The target was an ankyrin repeat domain-containing protein from Actinomycetes.

Target sequence: MDMSPAHRAVEMEDLEALRDLLDRGVDVNEEHDGLTLLHHSIDVEIDGHVQTGKPLHVDTTAYLLSRGADPRRRSGGGSGISAEHMAFVEGHWLALSLIREWIRLHPE

Starting binder sequence: RRLSLKNRERARKELKAFRKEVLKRWRENGGSEEVEREVVEEMREFRKRLFEKLLEEEEKEEQ

Co-folded model of the target and the binder:
């Protein structure tokens, strides 16, 4: 099944399209093929760094968090790992640092 | 050069499966901090090889 519009926006790092979709009521915790938007953004950001050698950035992940994405939520409907754990496994140190501070500021 | 959308979707699926397997092995080895660096490096290495493979396939199909 093809990517949803929101997941495609994350894949293409199109933050304006992502913003417009979220403003129209798309669920910021939406899953496609076992990945939330937050998991997907971490995957894409690491791809960019690894494939191109460009400096690691955290733009999409940060934006999703600002819109209410839940970094504690596990992929695959709760059967997988959280976005925090994924950032750790992927070595995405910017996302990991940001998510841990977000979690500290948003206790359960 | 970035992969086509089709091959990016393939890559996402392969990465998900490999990540699940790496995490399983990490837990079986006690989940220690010493193994932690090996996990990150293994994921990075797999990602590089996967994208390289898919890009080569795209180049062959364009000829």
């Amino acid at each position: 099944m093809d990517m949803s519009p929101a997941h495609r926006a994350v894949e293409m790092e199109d933050l304006e399209a992502l913003r417009d979709l979220l403003d129209r009521g798309v669920d910021v915790n939406e899953e496609h093929d076992g990945l939330t938007l937050l998991h997907h953004s971490i995957d894409v950001e690491i791809d960019g760094h690894v494939q191109t050698g460009k400096p690691l950035h955290v733009d999409t992940t940060a934006y999703l968090l600002s819109r209410g994405a839940d970094p504690r939520r596990r992929s695959g409907g709760g059967s997988g790992i959280s976005a925090e754990h994924m950032a750790f496994v992927e070595g995405h140190w910017l996302a990991l640092s940001l998510i841990r501070e977000w979690i500290r500021l948003h206790p359960e | 050069r970035r992969l086509s959308l089709k091959n990016r979707e393939r890559a996402r699926k392969e990465l998900k499966a490999f990540r699940k397997e790496v995490l399983k092995r990490w837990r079986e080895n006690g989940g220690s901090e010493e193994v932690e660096r090996e996990v990150v490096e293994e994921m990075r290495e797999f990602r590089k090889r996967l994208f390289e493979k898919l890009l080569e396939e795209e180049e062959k199909e364009e000829q």

All structures and outcomes here were computed rather than measured, so every statement about binding is a prediction.

## Step 1: Position 47

The first change was R to A at position 47, in the binder's second helix. R47 had formed salt bridges with target D43, D47 and E90 and lain against I46 and V50. Predicted binding deteriorated sharply from the baseline, the best design so far. Alanine made no lasting contact, probably leaving this acidic cluster short of a positive partner.

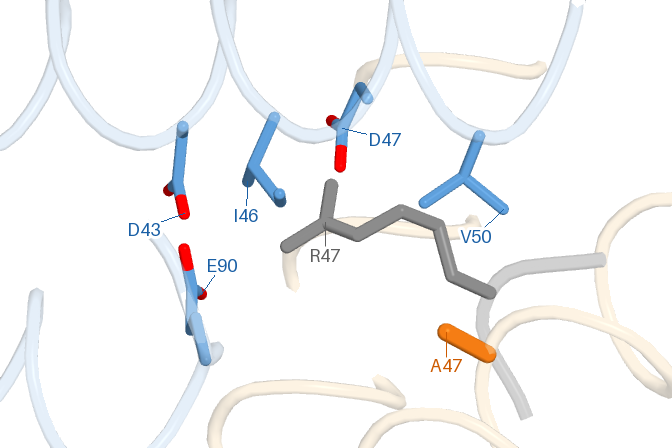
R to A at position 47 near target D43, D47 and E90, with the old side chain gray, the new one orange and target residues blue. Only one of the repeated predictions is pictured each time, with dashes for its possible hydrogen bonds; the text goes by what most predictions agree on, which may be fewer bonds.

## Step 2: Positions 13 and 48

K became R at positions 13 and 48, where the lysines had touched target D33 and V50, respectively. The modelled complex was about as tight as before, and the baseline stayed. R13 only grazed D33 while R48 still met V50, as might be expected of similar, positively charged side chains.

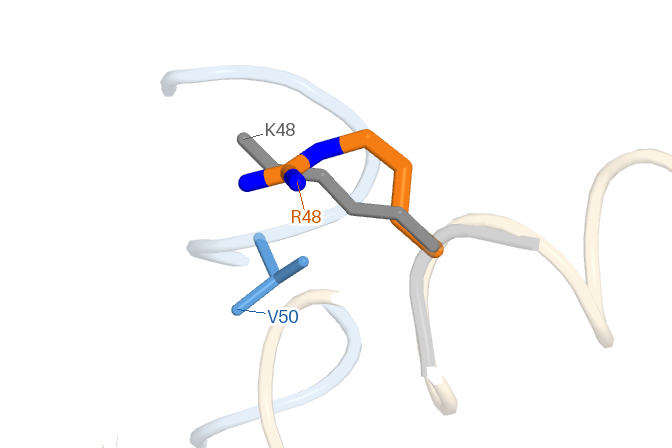
K to R at position 48, beside target V50.

## Step 3: Position 44

Next came R to L at position 44, in the second helix, where arginine had rested on target V50. This was a probable improvement and became the baseline. L44 settled against target I46 instead, a nonpolar pairing that plausibly suited the spot better than a charged side chain.

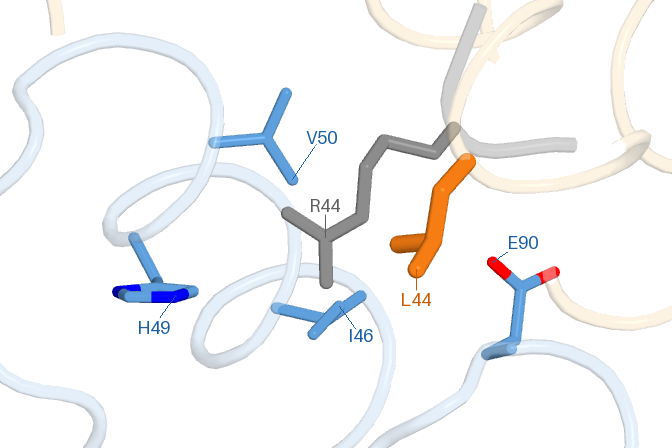
R to L at position 44, near target I46 and V50.

## Step 4: Positions 5, 26 and 39

This step combined L to I at position 5, W to F at position 26 and V to I at position 39. L5 had touched target E11, W26 had lain on F88, and V39 had brushed F88 and V89. The result was probably a better binder, and all were carried forward. The new residues made only glancing contacts, which did not explain the gain.

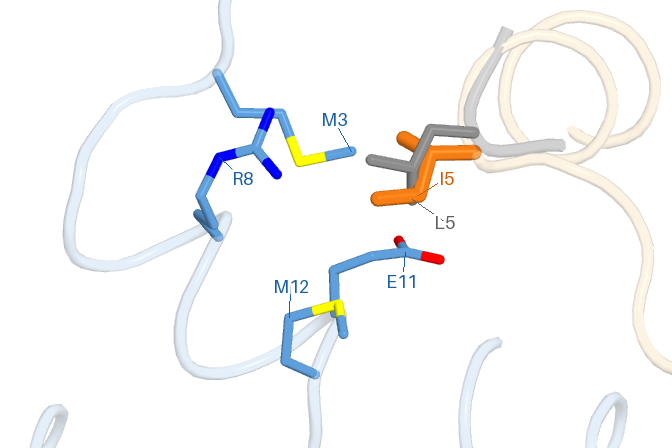
L to I at position 5, near target M3, R8, E11 and M12.

## Step 5: Position 47

R to W at position 47 replaced the arginine that bridged target D43, D47 and E90. Binding was likely to be far poorer, and the binder could not be placed reliably. As with alanine, the charge was gone, and a large ring apparently could not substitute for it.

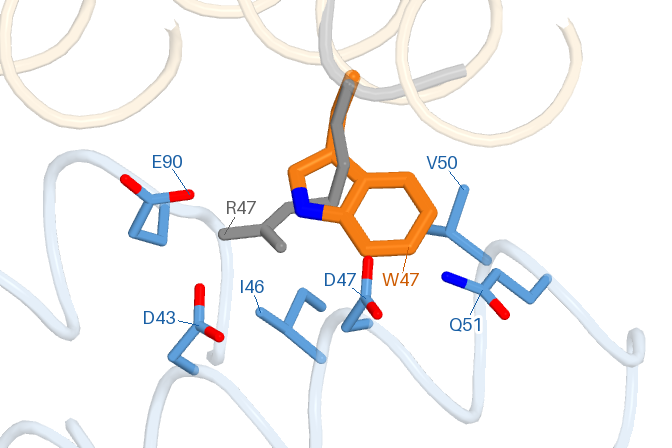
R to W at position 47, overlaid on the earlier pose near target D43, D47 and E90.

## Step 6: Positions 15 and 51

The changes were L to Y at position 15, in the first helix, and F to Y at position 51, in the second. L15 had skimmed target D43, and F51 had rested on Q51. Predicted binding improved, giving a new baseline. Y15 lay against target D47 and hydrogen-bonded to it, while Y51 added a hydrogen bond to the backbone of Q51. Tyrosine's hydroxyl plausibly suited both polar sites, though the credit could not be divided.

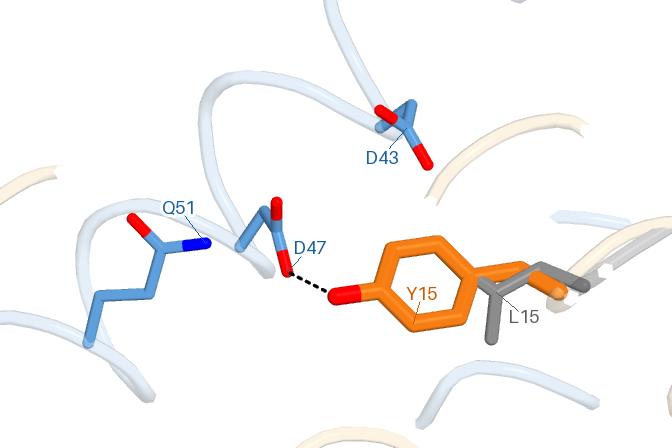
L to Y at position 15, near target D43, D47 and Q51.

## Step 7: Positions 15 and 56

Y to L at position 15 came with E to K at position 56. Y15 had hydrogen-bonded to target D47, whereas E56 had no regular partner. With these changes, the modelled complex was weaker. L15 hardly reached target D43, K56 stayed uninvolved, and binder R2 lost contact with G48 and Q51. Losing the tyrosine was the likelier cause, although it was not tested alone.

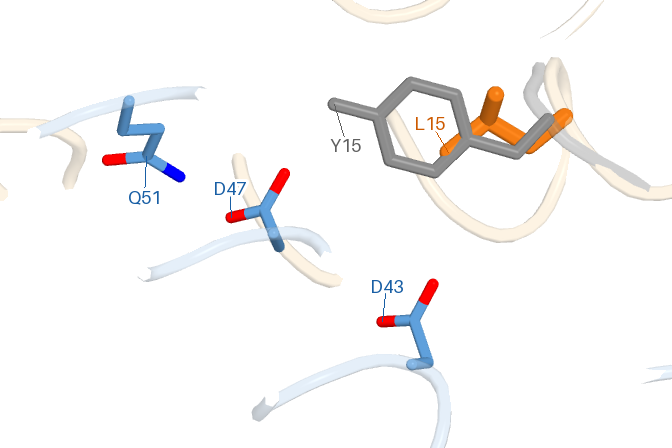
Y to L at position 15, near target D43, D47 and Q51.

## Step 8: Positions 1 and 44

This step paired R to S at position 1 with L to W at position 44. R1, in the opening loop, had brushed target Q51 and T52, and L44 had sat against I46. The pair was a probable impairment. W44 kept I46, reached H49 and hydrogen-bonded to the E90 backbone, but binder R2 lost its salt bridge to D47. The bulky ring may have disturbed the fit elsewhere.

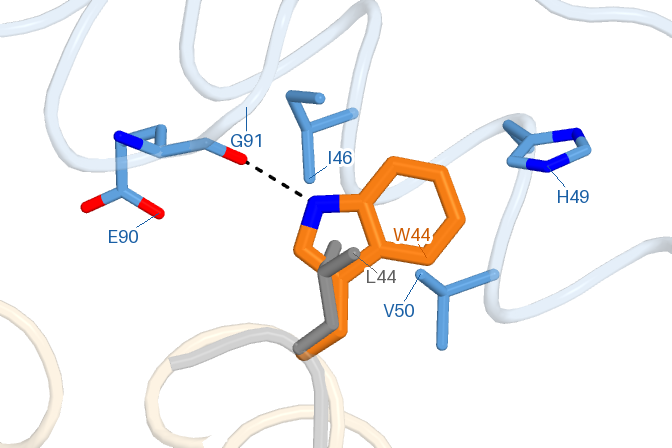
L to W at position 44, near target I46, H49 and E90.

## Step 9: Positions 36 and 44

E to W at position 36 accompanied L to N at position 44. These second-helix residues had touched target F88 and I46, respectively. The variant was probably a much worse binder. W36 kept F88 and hydrogen-bonded to its backbone, but N44 lost I46. A small polar residue plausibly could not replace leucine there, though tryptophan may have contributed.

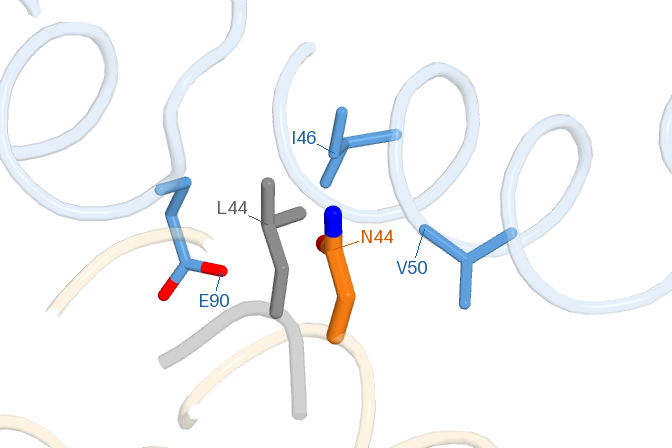
L to N at position 44, near target I46, V50 and E90.

## Step 10: Positions 9 and 43

The changes were E to D at position 9, which had touched target M3, and M to F at position 43, which had lain against E90. Binding was likely to be poorer. F43 added contact with target V89, but D9 left M3 and sat near D33. Repulsion between the aspartates, or the ring's rigidity, could have been responsible.

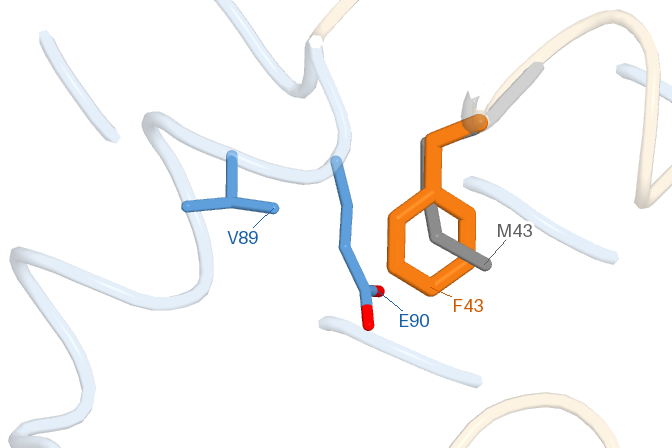
M to F at position 43, beside target V89 and E90.

## Step 11: Positions 12, 19 and 23

Along the first helix, R became E at positions 12 and 19, and L became Q at position 23. R12 had formed salt bridges with target E11 and D43, R19 with E90, and L23 had nestled against I81, H85 and V89. Predicted binding deteriorated greatly, with no dependable arrangement of the complex. The changes probably set acid against acid while weakening a hydrophobic contact.

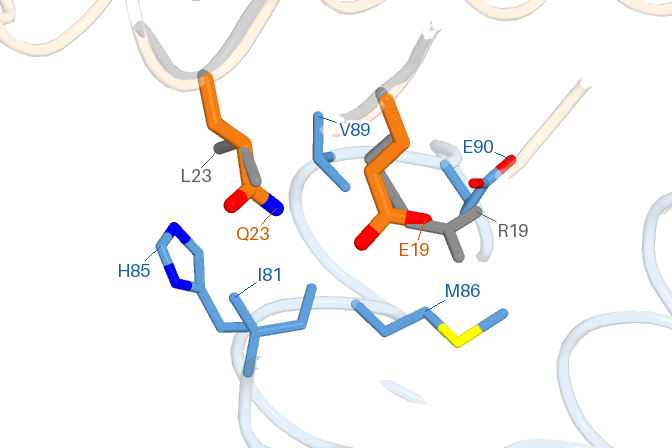
L to Q at position 23 and R to E at position 19, overlaid on the earlier pose near target I81, H85, V89 and E90.

## Step 12: Positions 8, 40 and 51

This step made R to N at position 8, V to Y at position 40 and Y to K at position 51. Binder R8 had paired with target E11, V40 had touched V89 and G91, and Y51 had hydrogen-bonded to the Q51 backbone. The complex was predicted to be far weaker, and its geometry was uncertain. A lost salt bridge, crowding at position 40 or the missing ring could each have mattered.

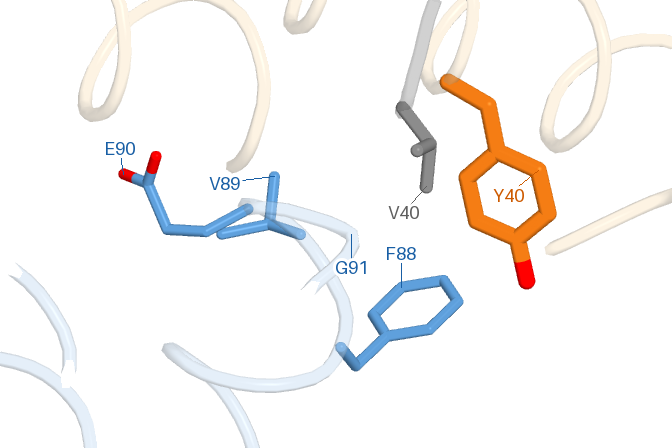
V to Y at position 40, overlaid on the earlier pose near target V89 and G91.

## Step 13: Positions 15 and 36

Y to E at position 15 was combined with E to M at position 36. The old residues had engaged target D47 and F88, respectively. This was a probable impairment, and a large one. M36 still touched F88, but E15 sat near target D43 and D47, suggesting charge repulsion.

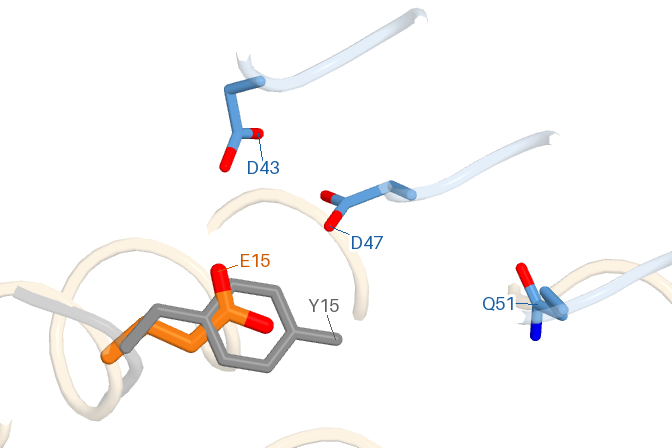
Y to E at position 15, near target D43 and D47.

## Step 14: Position 15

Y to D at position 15 alone replaced the tyrosine bonded to target D47. This was probably a far worse binder. D15 lay near target D43 and E90, and binder Y51 lost its hydrogen bond. The isolated change supported the inference that an acid was a poor substitute beside these carboxylates.

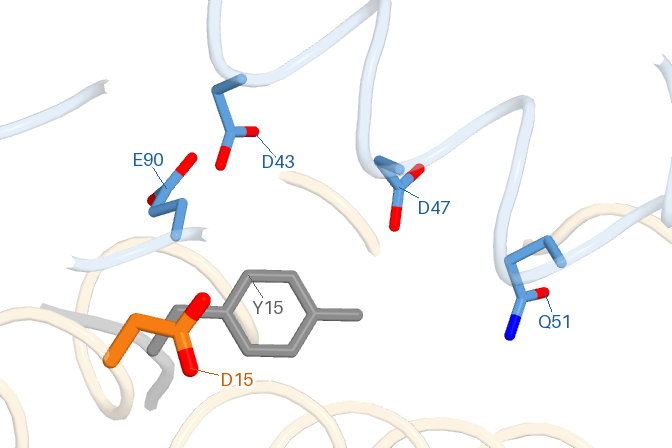
Y to D at position 15, near target D43, D47 and E90.

## Step 15: Positions 1, 23 and 36

The changes were R to K at position 1, L to I at position 23 and E to K at position 36. R1 had skimmed target Q51 and T52, L23 had met I81, H85 and V89, and E36 had touched F88. Binding was likely to be comparable, and the baseline stayed. I23 and K36 kept the same partners, and K1 made a backbone hydrogen bond with Q51. Position 36 apparently did not depend on its charge.

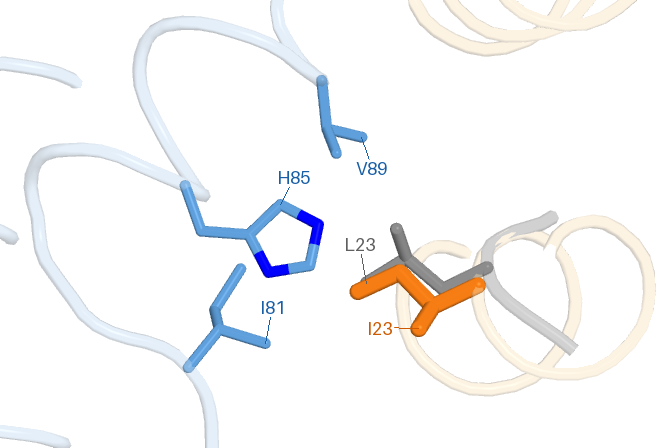
L to I at position 23, against target I81, H85 and V89.

## Step 16: Position 19

R to N at position 19 replaced an arginine that had lain across target V89 and formed a salt bridge with E90. Predicted binding deteriorated. N19 hydrogen-bonded to E90 but no longer covered V89, so arginine's length and charge both seemed useful.

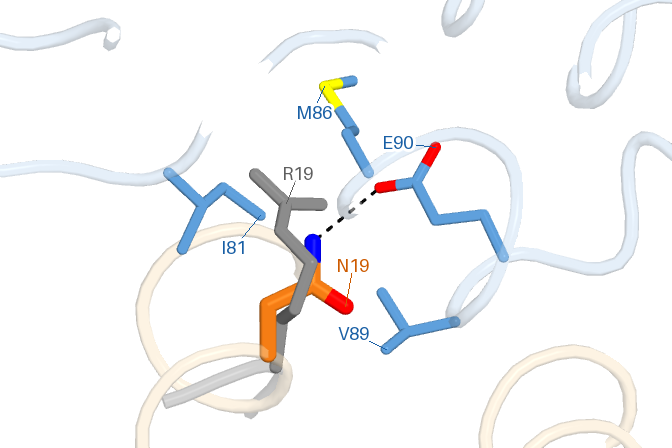
R to N at position 19, near target V89 and E90.

## Step 17: Positions 12 and 48

R to K at position 12 came with K to E at position 48. R12 had bridged target E11 and D43, while K48 had only brushed V50. The modelled complex was much weaker, with no trustworthy placement. Lysine may have lacked arginine's broad hydrogen-bonding tip, or the added acid may have been unwelcome on this acidic target.

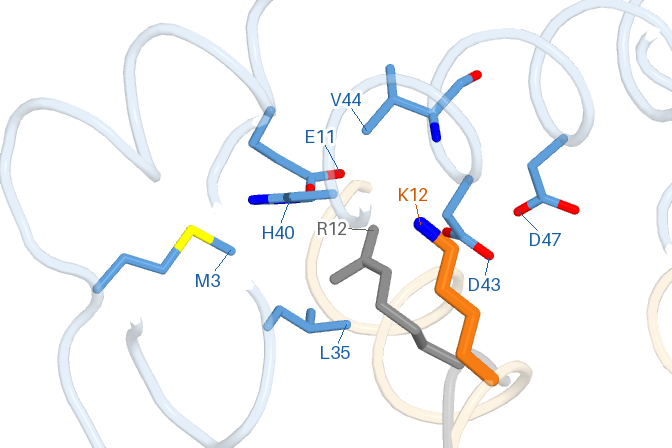
R to K at position 12, overlaid on the earlier pose near target E11 and D43.

## Step 18: Positions 2 and 36

This step paired R to H at position 2 with E to L at position 36. R2 had formed a salt bridge with target D47, hydrogen-bonded to Q51 and touched G48 and T52, while E36 had rested on F88. The pair was a probable severe impairment, and the binding geometry was unresolved. Suspicion fell on the shorter, mostly neutral histidine, although leucine could not be excluded.

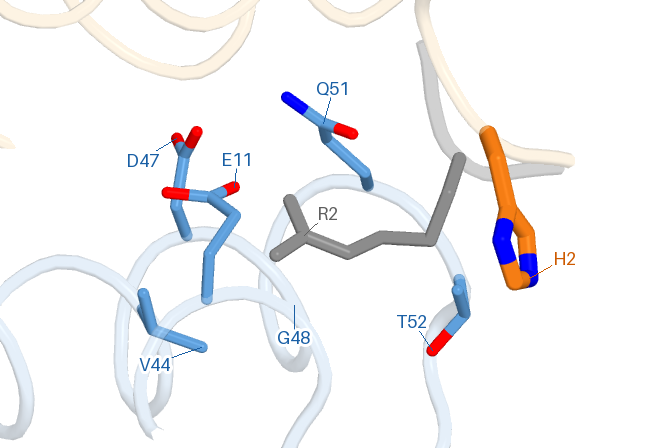
R to H at position 2, overlaid on the earlier pose near target D47, G48, Q51 and T52.

## What the predictions favored

The best design carried the changes from steps 3, 4 and 6 and was predicted to bind far better than the start, with a confidently modelled interface.

Final binder sequence: RRLSIKNRERARKEYKAFRKEVLKRFRENGGSEEVEREIVEEMLEFRKRLYEKLLEEEEKEEQ

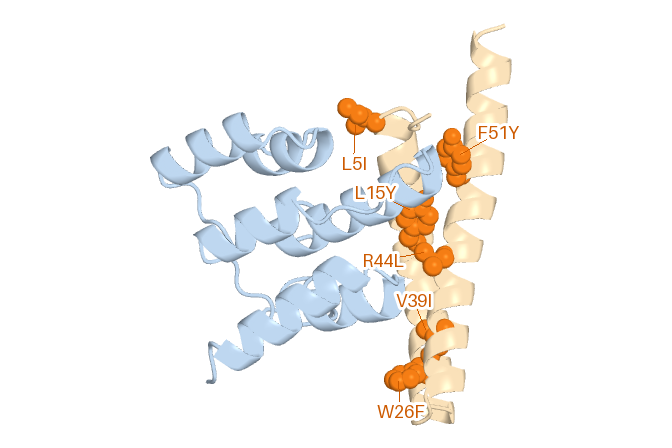
The whole final complex, with the target pale blue, the binder pale orange and changed side chains as orange spheres.

The predictions favored arginines facing the target's acidic E11, D43, D47 and E90. The evidence was clearest at binder positions 47 and 19, and came only from combined changes at 2, 8 and 12. They also favored tyrosines at binder positions 15 and 51, hydrogen-bonding to target D47 and the Q51 backbone.

Around that polar core, the preferred binder residues were moderately sized and nonpolar: leucine at 44 against target I46, leucine or isoleucine at 23 against I81, H85 and V89, and possibly valine at 40 and methionine at 43. The main things to avoid were acids facing the acidic cluster, especially at position 15, and loss of the bridging arginines. Larger rings at 40, 43 and 44 were also suspect, though none was tested alone.